# Point mutations in a minibinder against antibiotic biosynthesis monooxygenase

The target was antibiotic biosynthesis monooxygenase from Actinomycetes: MPYVHVAHTPGQSLADYRAVAAEAVGDDPPQGLLVSIAGDADGALHTVDVWDSQASADRFAAERLFPAFQKTGRGPGAEATYVVFETDQVSLDGGAR

The starting design was a 63-residue minibinder: SKTKYLFIKIEEEDKTIIIFKQLTIDEENGIIKYFLTITTIIKDKKTGKSKQIIRTITREELN

This is the structural model for those sequences.
């Protein structure tokens, strides 16, 4: 079942996001990632990531993302908030353009 | 504030344990506040399934 991870990270920016992504992803897209959205708003980094399963998201965190946070020193702090949920209501083209 | 990160991987016969620590340190008005968030991922090697546990510990000290 698709797994959605929404993050709100005050004090972080797209520059921080890109530095971490260069380390965690580079030219090797994570298996099971369906959608990845990141943007700056109101002094915070906002991300939405949709995975084909929670297992795919956890594997990426464990094998690639957490090591990248440690190596770069750039990532979320104590003010970060998260919303996670599973859903089968994922549509990239609802035909309403 | 500043955040530091520590990543630890522990391999056992039947499972992999990932521990990720996030330490945020704030200093204001002679008070040091620190926030420790610990994320643990436990992966079962037979099934490939995992679970995630997150906890946060806070403390204050005079500087």
């Amino acid at each position: 079942m698709p797994y959605v991870h929404v993050a709100h990270t005050p004090g972080q920016s797209l520059a921080d996001y890109r530095a971490v992504a260069a380390e965690a992803v580079g030219d090797d897209p994570p298996q099971g990632l369906l959608v990845s959205i990141a943007g700056d708003a109101d002094g915070a980094l906002h991300t939405v990531d949709v995975w084909d399963s929670q297992a795919s998201a956890d594997r990426f965190a464990a094998e690639r993302l957490f090591p990248a946070f440690q190596k770069t020193g750039r990532g979320p702090g104590a003010e970060a908030t998260y919303v996670v949920f599973e859903t089968d209501q994922v549509s990239l083209d609802g035909g309403a353009r | 504030s500043k955040t530091k990160y520590l990543f630890i991987k522990i391999e056992e016969e039947d499972k992999t344990i990932i521990i990720f620590k996030q330490l945020t340190i704030d200093e204001e008005n002679g008070i040091i506040k620190y926030f420790l968030t610990i994320t643990t991922i436990i992966k079962d090697k037979k099934t490939g399934k995992s679970k995630q546990i997150i906890r946060t510990i806070t403390r204050e000290e005079l500087n």

All structures and binding changes described here were computational predictions, and none was confirmed by measurement.

1. With Phe7 to Leu and Asp26 to Lys applied to the starting binder, predicted binding went up sharply. Leu7 still lay against the target's helical Phe66 and Pro67, but gave up the contacts Phe7 had made with Ala62 and Gln70. Asp26 had lacked a steady partner, whereas Lys26 formed a salt bridge with target Glu79, and binder Gln22, Phe35 and Thr37 gained contacts along the same loop. Reversing the charge near a glutamate plausibly helped, though neither mutation was tested alone. This design became the template, the best so far and the basis for further mutations.

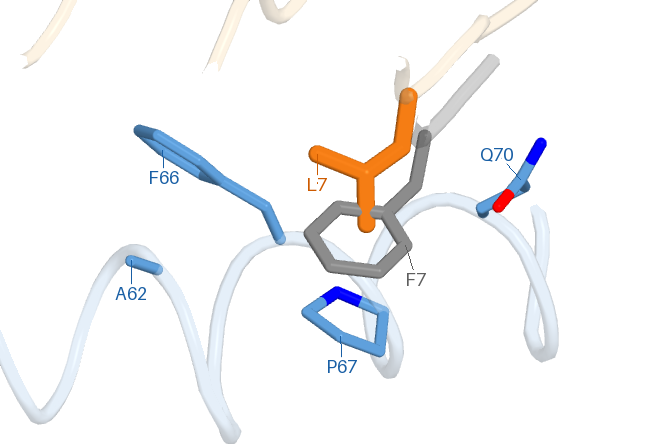
Phe7 to Leu beside target Ala62, Phe66, Pro67 and Gln70, with the old side chain gray, the new one orange and target residues blue. Throughout, dashed lines are the polar contacts of just the one model drawn; a bond that most other predictions lack is treated as absent in the text.

2. The mutant with Leu7 to Phe and Phe20 to Val was predicted to bind far less avidly than the template. Phe20, on the binder's second strand, had rested against target Phe66 and Phe69, and valine was probably too short to fill that aromatic patch. The mutant could not be placed reliably on the target. Since the start had formed an interface with Phe7, Val20 was the stronger suspect. Neither mutation was kept.

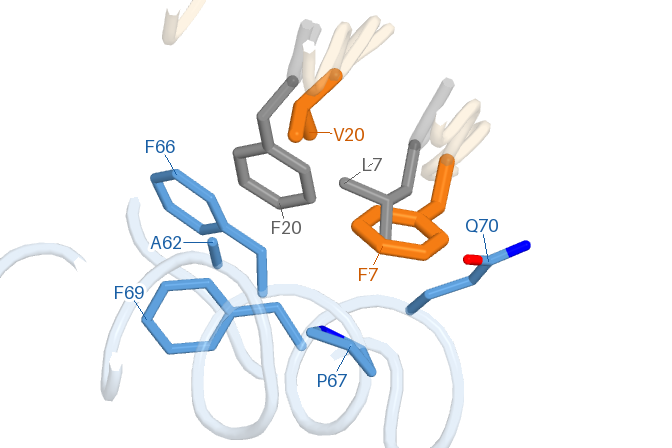
Leu7 to Phe and Phe20 to Val, near target Phe66, Pro67 and Phe69.

3. Modelled binding, given Thr24 to Met and Thr37 to Val, dropped steeply. These threonines, on the second and third strands, had each touched target Ala78 and hydrogen-bonded to its backbone. Both replacements lacked a hydroxyl, and methionine also needed more room, which may have unsettled the grip on this loop. No dependable complex emerged to confirm that, and the template stood.

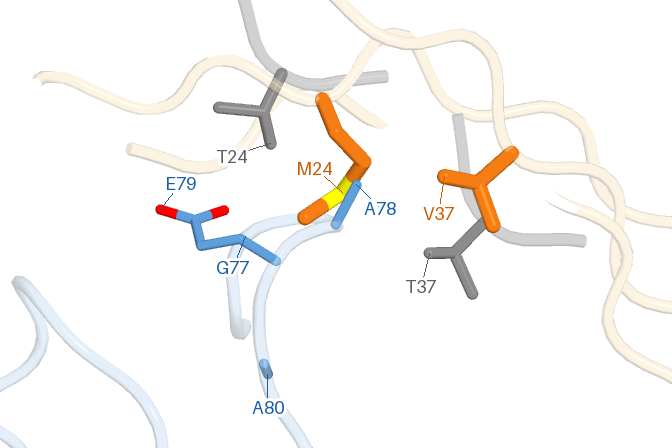
Thr24 to Met and Thr37 to Val, overlaid on the template's pose beside target Gly77, Ala78 and Glu79.

4. Tyr5 to Gln with Lys26 to Arg, compared with the template, produced much looser predicted binding. Tyr5, on the first strand, had nestled among target Phe69, Gln70, Gly73 and Gly75 while hydrogen-bonding to the backbone of Gly75 and Pro76. Arginine preserved the charge facing target Glu79, so losing the ring seemed the likelier cause, although the mutant's position was too uncertain to show new contacts. The pair was dropped.

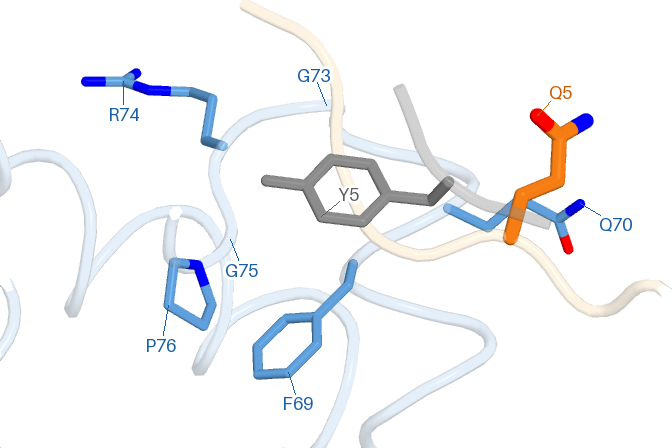
Tyr5 to Gln, superimposed on the template's pose near target Phe69, Gln70, Gly75 and Pro76.

5. The variant with Leu7 to Met and Gln22 to Ser showed a large loss in computed affinity. Leu7 had covered target Phe66 and Pro67, while Gln22 had hydrogen-bonded to the backbone of target Pro76 and touched Ala78. Serine may have fallen short of that loop, and flexible methionine may have fitted the helix less snugly. With no trustworthy bound structure, both ideas remained guesses. The template was unchanged.

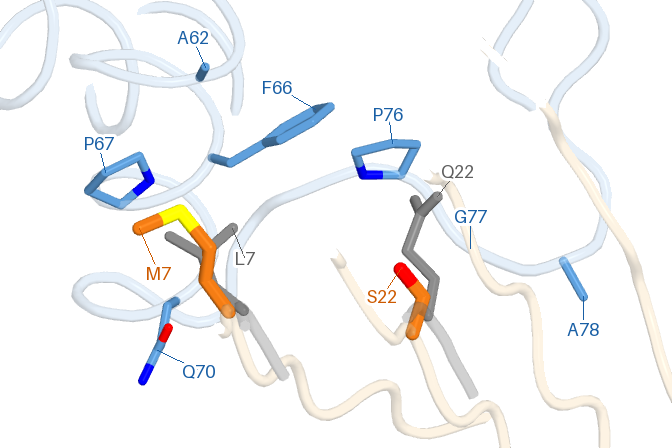
Leu7 to Met and Gln22 to Ser, with target Phe66, Pro67, Pro76 and Ala78.

6. For the variant with Ile18 to Thr and Gln52 to Arg, predicted binding persisted about unchanged. Thr18 touched target Ala62 as isoleucine had, and Arg52, on the fourth strand, turned a hydrogen bond with target Asp58 into a salt bridge. Binder Lys9 gained a hydrogen bond to the Ala62 backbone, but Gln22 and Phe35 lost contacts with target Ala78 and Glu79, respectively. Gains and losses may have cancelled, and the template stayed.

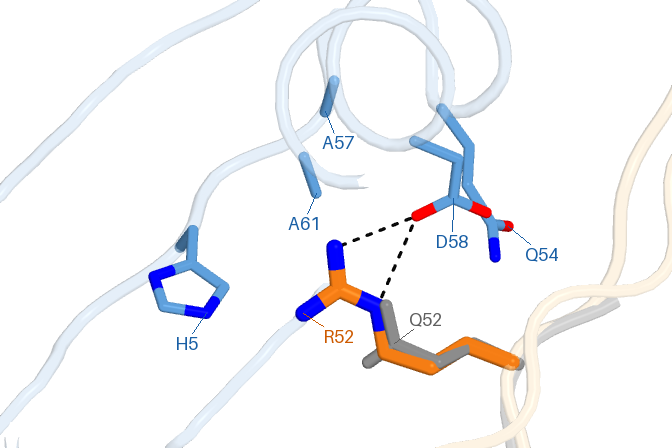
Gln52 to Arg beside target Gln54, Ala57, Asp58 and Ala61.

7. When Ile41 to Asp and Gln52 to Tyr were applied, predicted binding went far down. Ile41, on the third strand, had leaned on target Asp58 and Phe66. Aspartate there would remove hydrophobic surface and bring like charges together, while Tyr52 might forfeit glutamine's hydrogen bond to Asp58. These were inferences, as the model found no convincing arrangement. Both mutations were discarded.

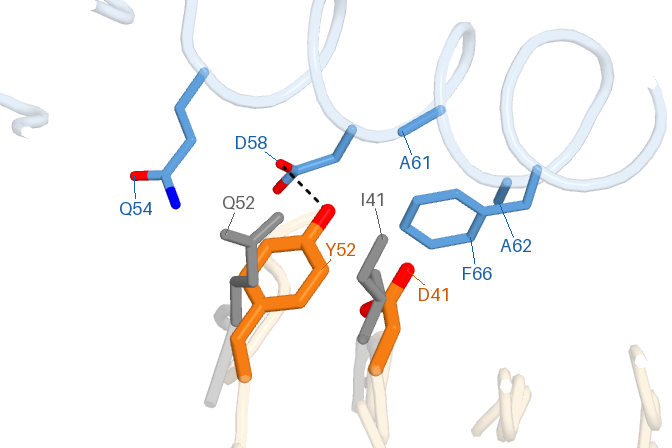
Ile41 to Asp and Gln52 to Tyr, near target Asp58, Ala61, Ala62 and Phe66.

8. The mutant with Tyr5 to Phe and Lys26 to Tyr was expected to bind much less avidly than the template. Phe5 occupied the same niche but, lacking the hydroxyl, lost the hydrogen bonds to target Gly75 and Pro76. Tyr26 offered no lasting contact in place of the salt bridge to target Glu79, and binder Gln22, Phe35 and Thr37 also lost loop contacts. Ring packing was apparently insufficient without these polar links, though their separate contributions were unknown. The template was retained.

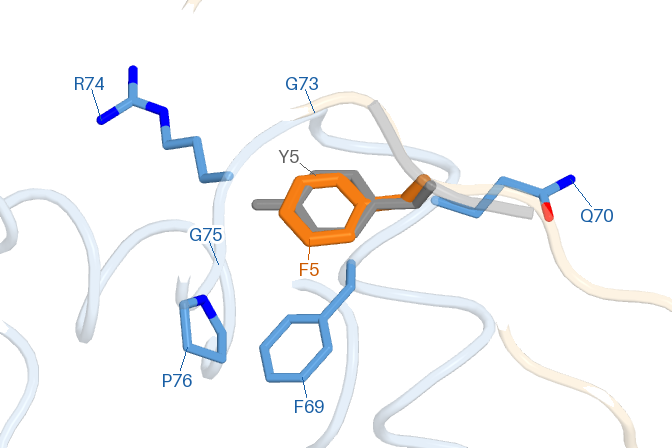
Tyr5 to Phe among target Phe69, Gln70, Arg74, Gly75 and Pro76.

9. Computed binding, given Ile18 to Thr and Thr39 to Tyr, rose. Tyr39, on the third strand, kept threonine's contact with target Phe66 and also reached Tyr82 on a target strand, touching it and forming a hydrogen bond. Thr18 stayed against target Ala62, whose backbone again bonded to binder Lys9. Thr18 had brought no net gain alongside Arg52 in design 6, which pointed to the larger aromatic side chain without proving it responsible. This became the template.

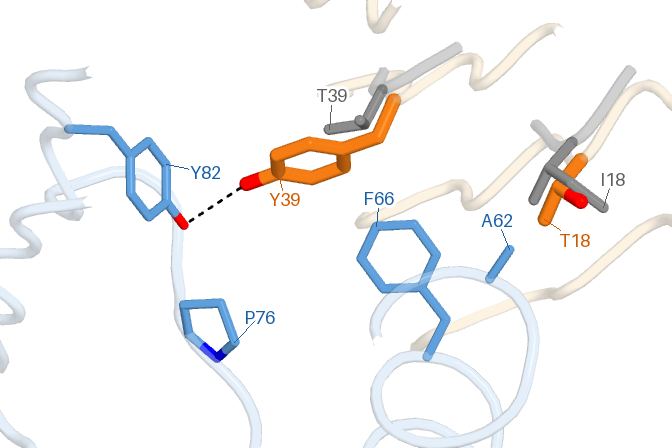
Thr39 to Tyr and Ile18 to Thr, with target Ala62, Phe66, Pro76 and Tyr82.

10. Lys4 to Tyr with Ile41 to Phe produced far looser modelled binding than the new template. Lys4 had made no consistent contact, whereas Ile41 had fitted against target Asp58, Ala61, Ala62 and Phe66. A rigid ring may have been too bulky for that stretch of helix, despite being hydrophobic. The binding geometry was unresolved, an effect of Tyr4 could not be excluded, and neither mutation was carried forward.

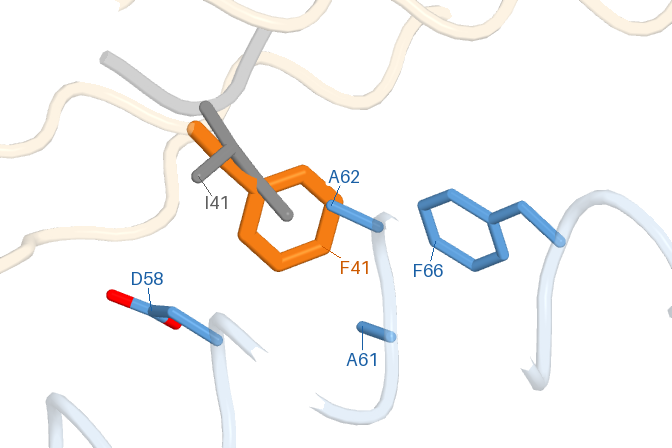
Ile41 to Phe beside target Asp58, Ala61, Ala62 and Phe66.

11. The variant with Lys9 to Tyr and Thr24 to Trp showed a large loss in predicted affinity. The original residues had hydrogen-bonded to the target backbone at Ala62 and Ala78, respectively. Bulky aromatics could have broken both links, with tryptophan especially likely to crowd the loop, but the mutant had no reliable placement to inspect. The template held.

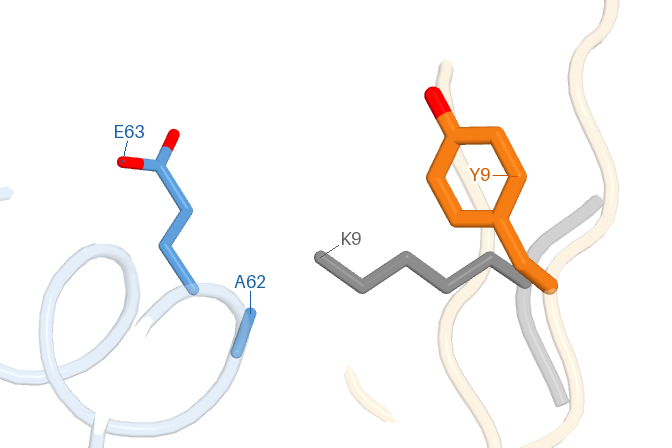
Lys9 to Tyr, laid onto the template's pose near target Ala62 and Glu63.

12. For the variant with Thr18 to Ile and Ile41 to Lys, predicted binding deteriorated badly. No well-defined complex was obtained. Isoleucine at binder position 18 had sat against target Ala62 in earlier templates, making Lys41 the likelier problem. Although target Asp58 offered an opposite charge nearby, burying lysine against Ala62 and Phe66 probably cost more than that attraction repaid. Both mutations were set aside.

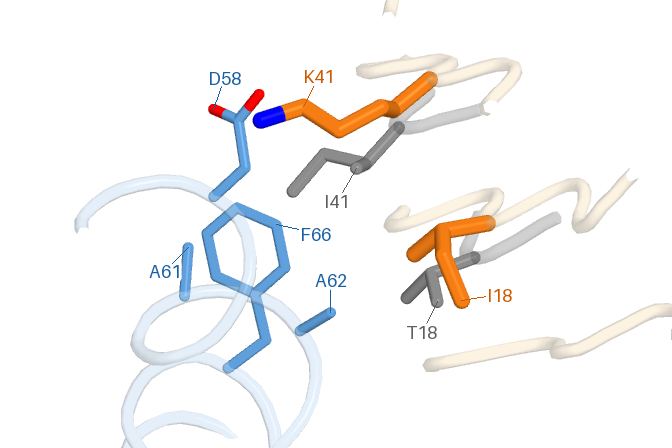
Ile41 to Lys and Thr18 to Ile, with target Asp58, Ala61, Ala62 and Phe66.

13. With Leu6 to Glu and Gln52 to Arg applied, predicted binding went up. Binder position 6 only grazed target Gln70 before and after, while Arg52 again replaced a hydrogen bond to target Asp58 with a salt bridge. Binder Thr3 regained contact with target Gly77, and Tyr39 lost its hold on target Tyr82. The salt bridge was a tempting explanation, but it had also formed in design 6 without a net gain, so Glu6 or the changed background may have mattered. This design became the template.

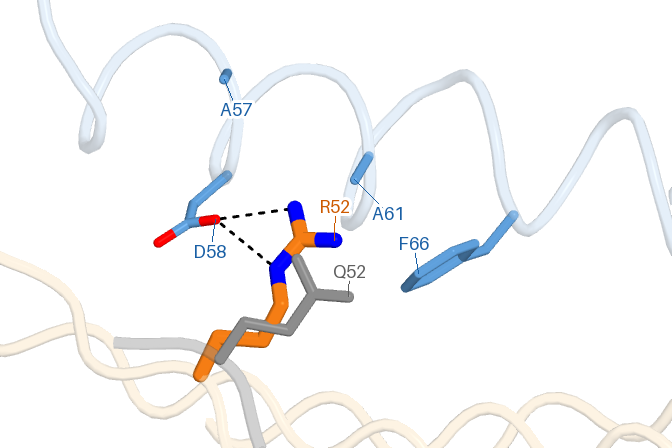
Gln52 to Arg near target Ala57, Asp58, Ala61 and Phe66.

14. The mutant with Tyr5 to Val and Thr24 to Met was predicted to bind far less avidly than the template. Valine offered neither the ring that had met target Phe69 nor the hydroxyl for Gly75 and Pro76, and methionine could not reproduce threonine's hydrogen bond to target Ala78. The loop presumably lost anchors at both sites, though the mutant's orientation remained uncertain. It was not retained.

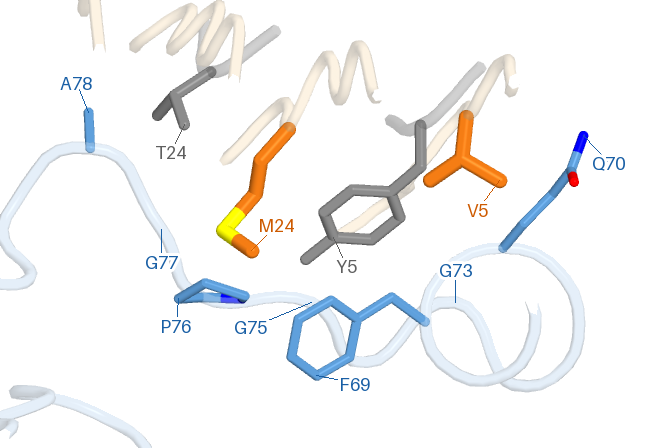
Tyr5 to Val and Thr24 to Met, beside target Phe69, Gly75, Pro76 and Ala78.

15. Modelled binding, given Thr24 to Tyr and Ile41 to Glu, dropped heavily. Tyrosine had a hydroxyl, but probably held it too far out to mimic threonine at target Ala78. Glutamate would put a negative charge where isoleucine had touched target Asp58, Ala62 and Phe66. Either could explain why no credible complex formed in the model, and the template remained.

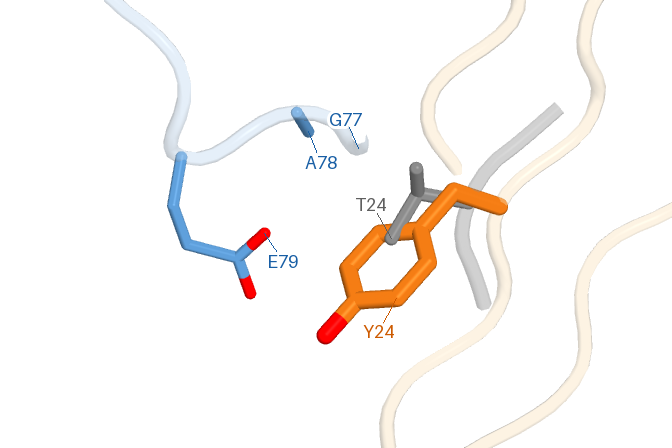
Thr24 to Tyr, overlaid on the template's pose beside target Gly77, Ala78 and Glu79.

16. Thr37 to Ile with Lys43 to Ser, compared with the template, produced tighter predicted binding. Thr37 by then had no stable target contact, and Ile37 only brushed target Ala78. Lys43 had skimmed target Arg59 and Glu63, whereas Ser43 had no regular partner. These faint contacts did not explain the gain, although isoleucine might have stabilized the third strand, or serine might have relieved repulsion from Arg59. Both mutations were kept.

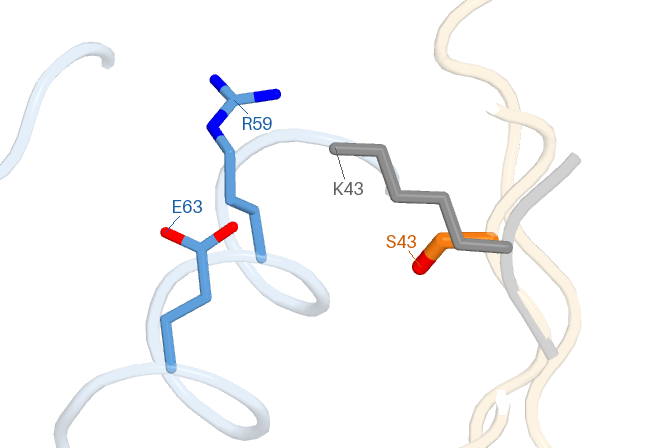
Lys43 to Ser near target Arg59 and Glu63.

Design 16 was the best overall, with far better predicted binding than the start: SKTKYELIKIEEEDKTITIFKQLTIKEENGIIKYFLIIYTIISDKKTGKSKRIIRTITREELN

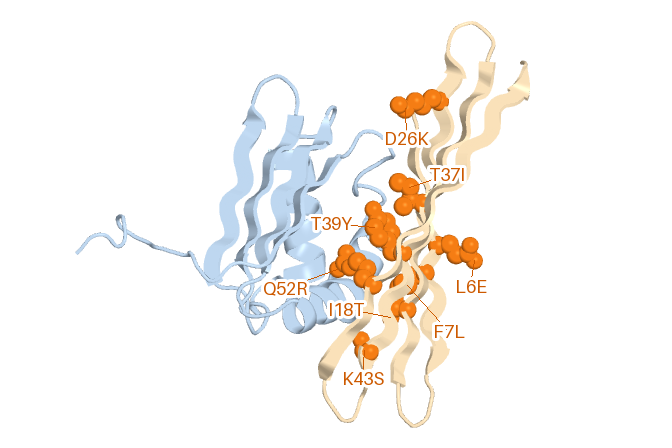
The whole final complex, with the target pale blue, the binder pale orange and side chains that differ from the start as orange spheres.

The predictions favored a binder that gripped both the target's helical surface around Phe66 and the loop following it. On the helical side, binder Leu7, Phe20, Tyr39 and Ile41 supplied hydrophobic contacts around Phe66. Beside them, Thr18 and Lys9 met target Ala62, and Ser50 and Arg52 engaged target Asp58. The loop favored side chains able to hydrogen-bond to its backbone: a ring with a hydroxyl at binder position 5, a long amide at 22 and a small hydroxyl-bearing residue at 24. Lysine at 26 complemented target Glu79. Binder Glu6, Ile37 and Ser43 were carried forward but had little or no direct contact.

The predictions disfavored designs that put a charge or an aromatic ring at binder position 41, enlarged Thr24, replaced Tyr5, or shortened Phe20 or Gln22. Because mutations always came in pairs, the best-supported warnings concerned positions 5, 24 and 41, where several different replacements each accompanied a large predicted loss.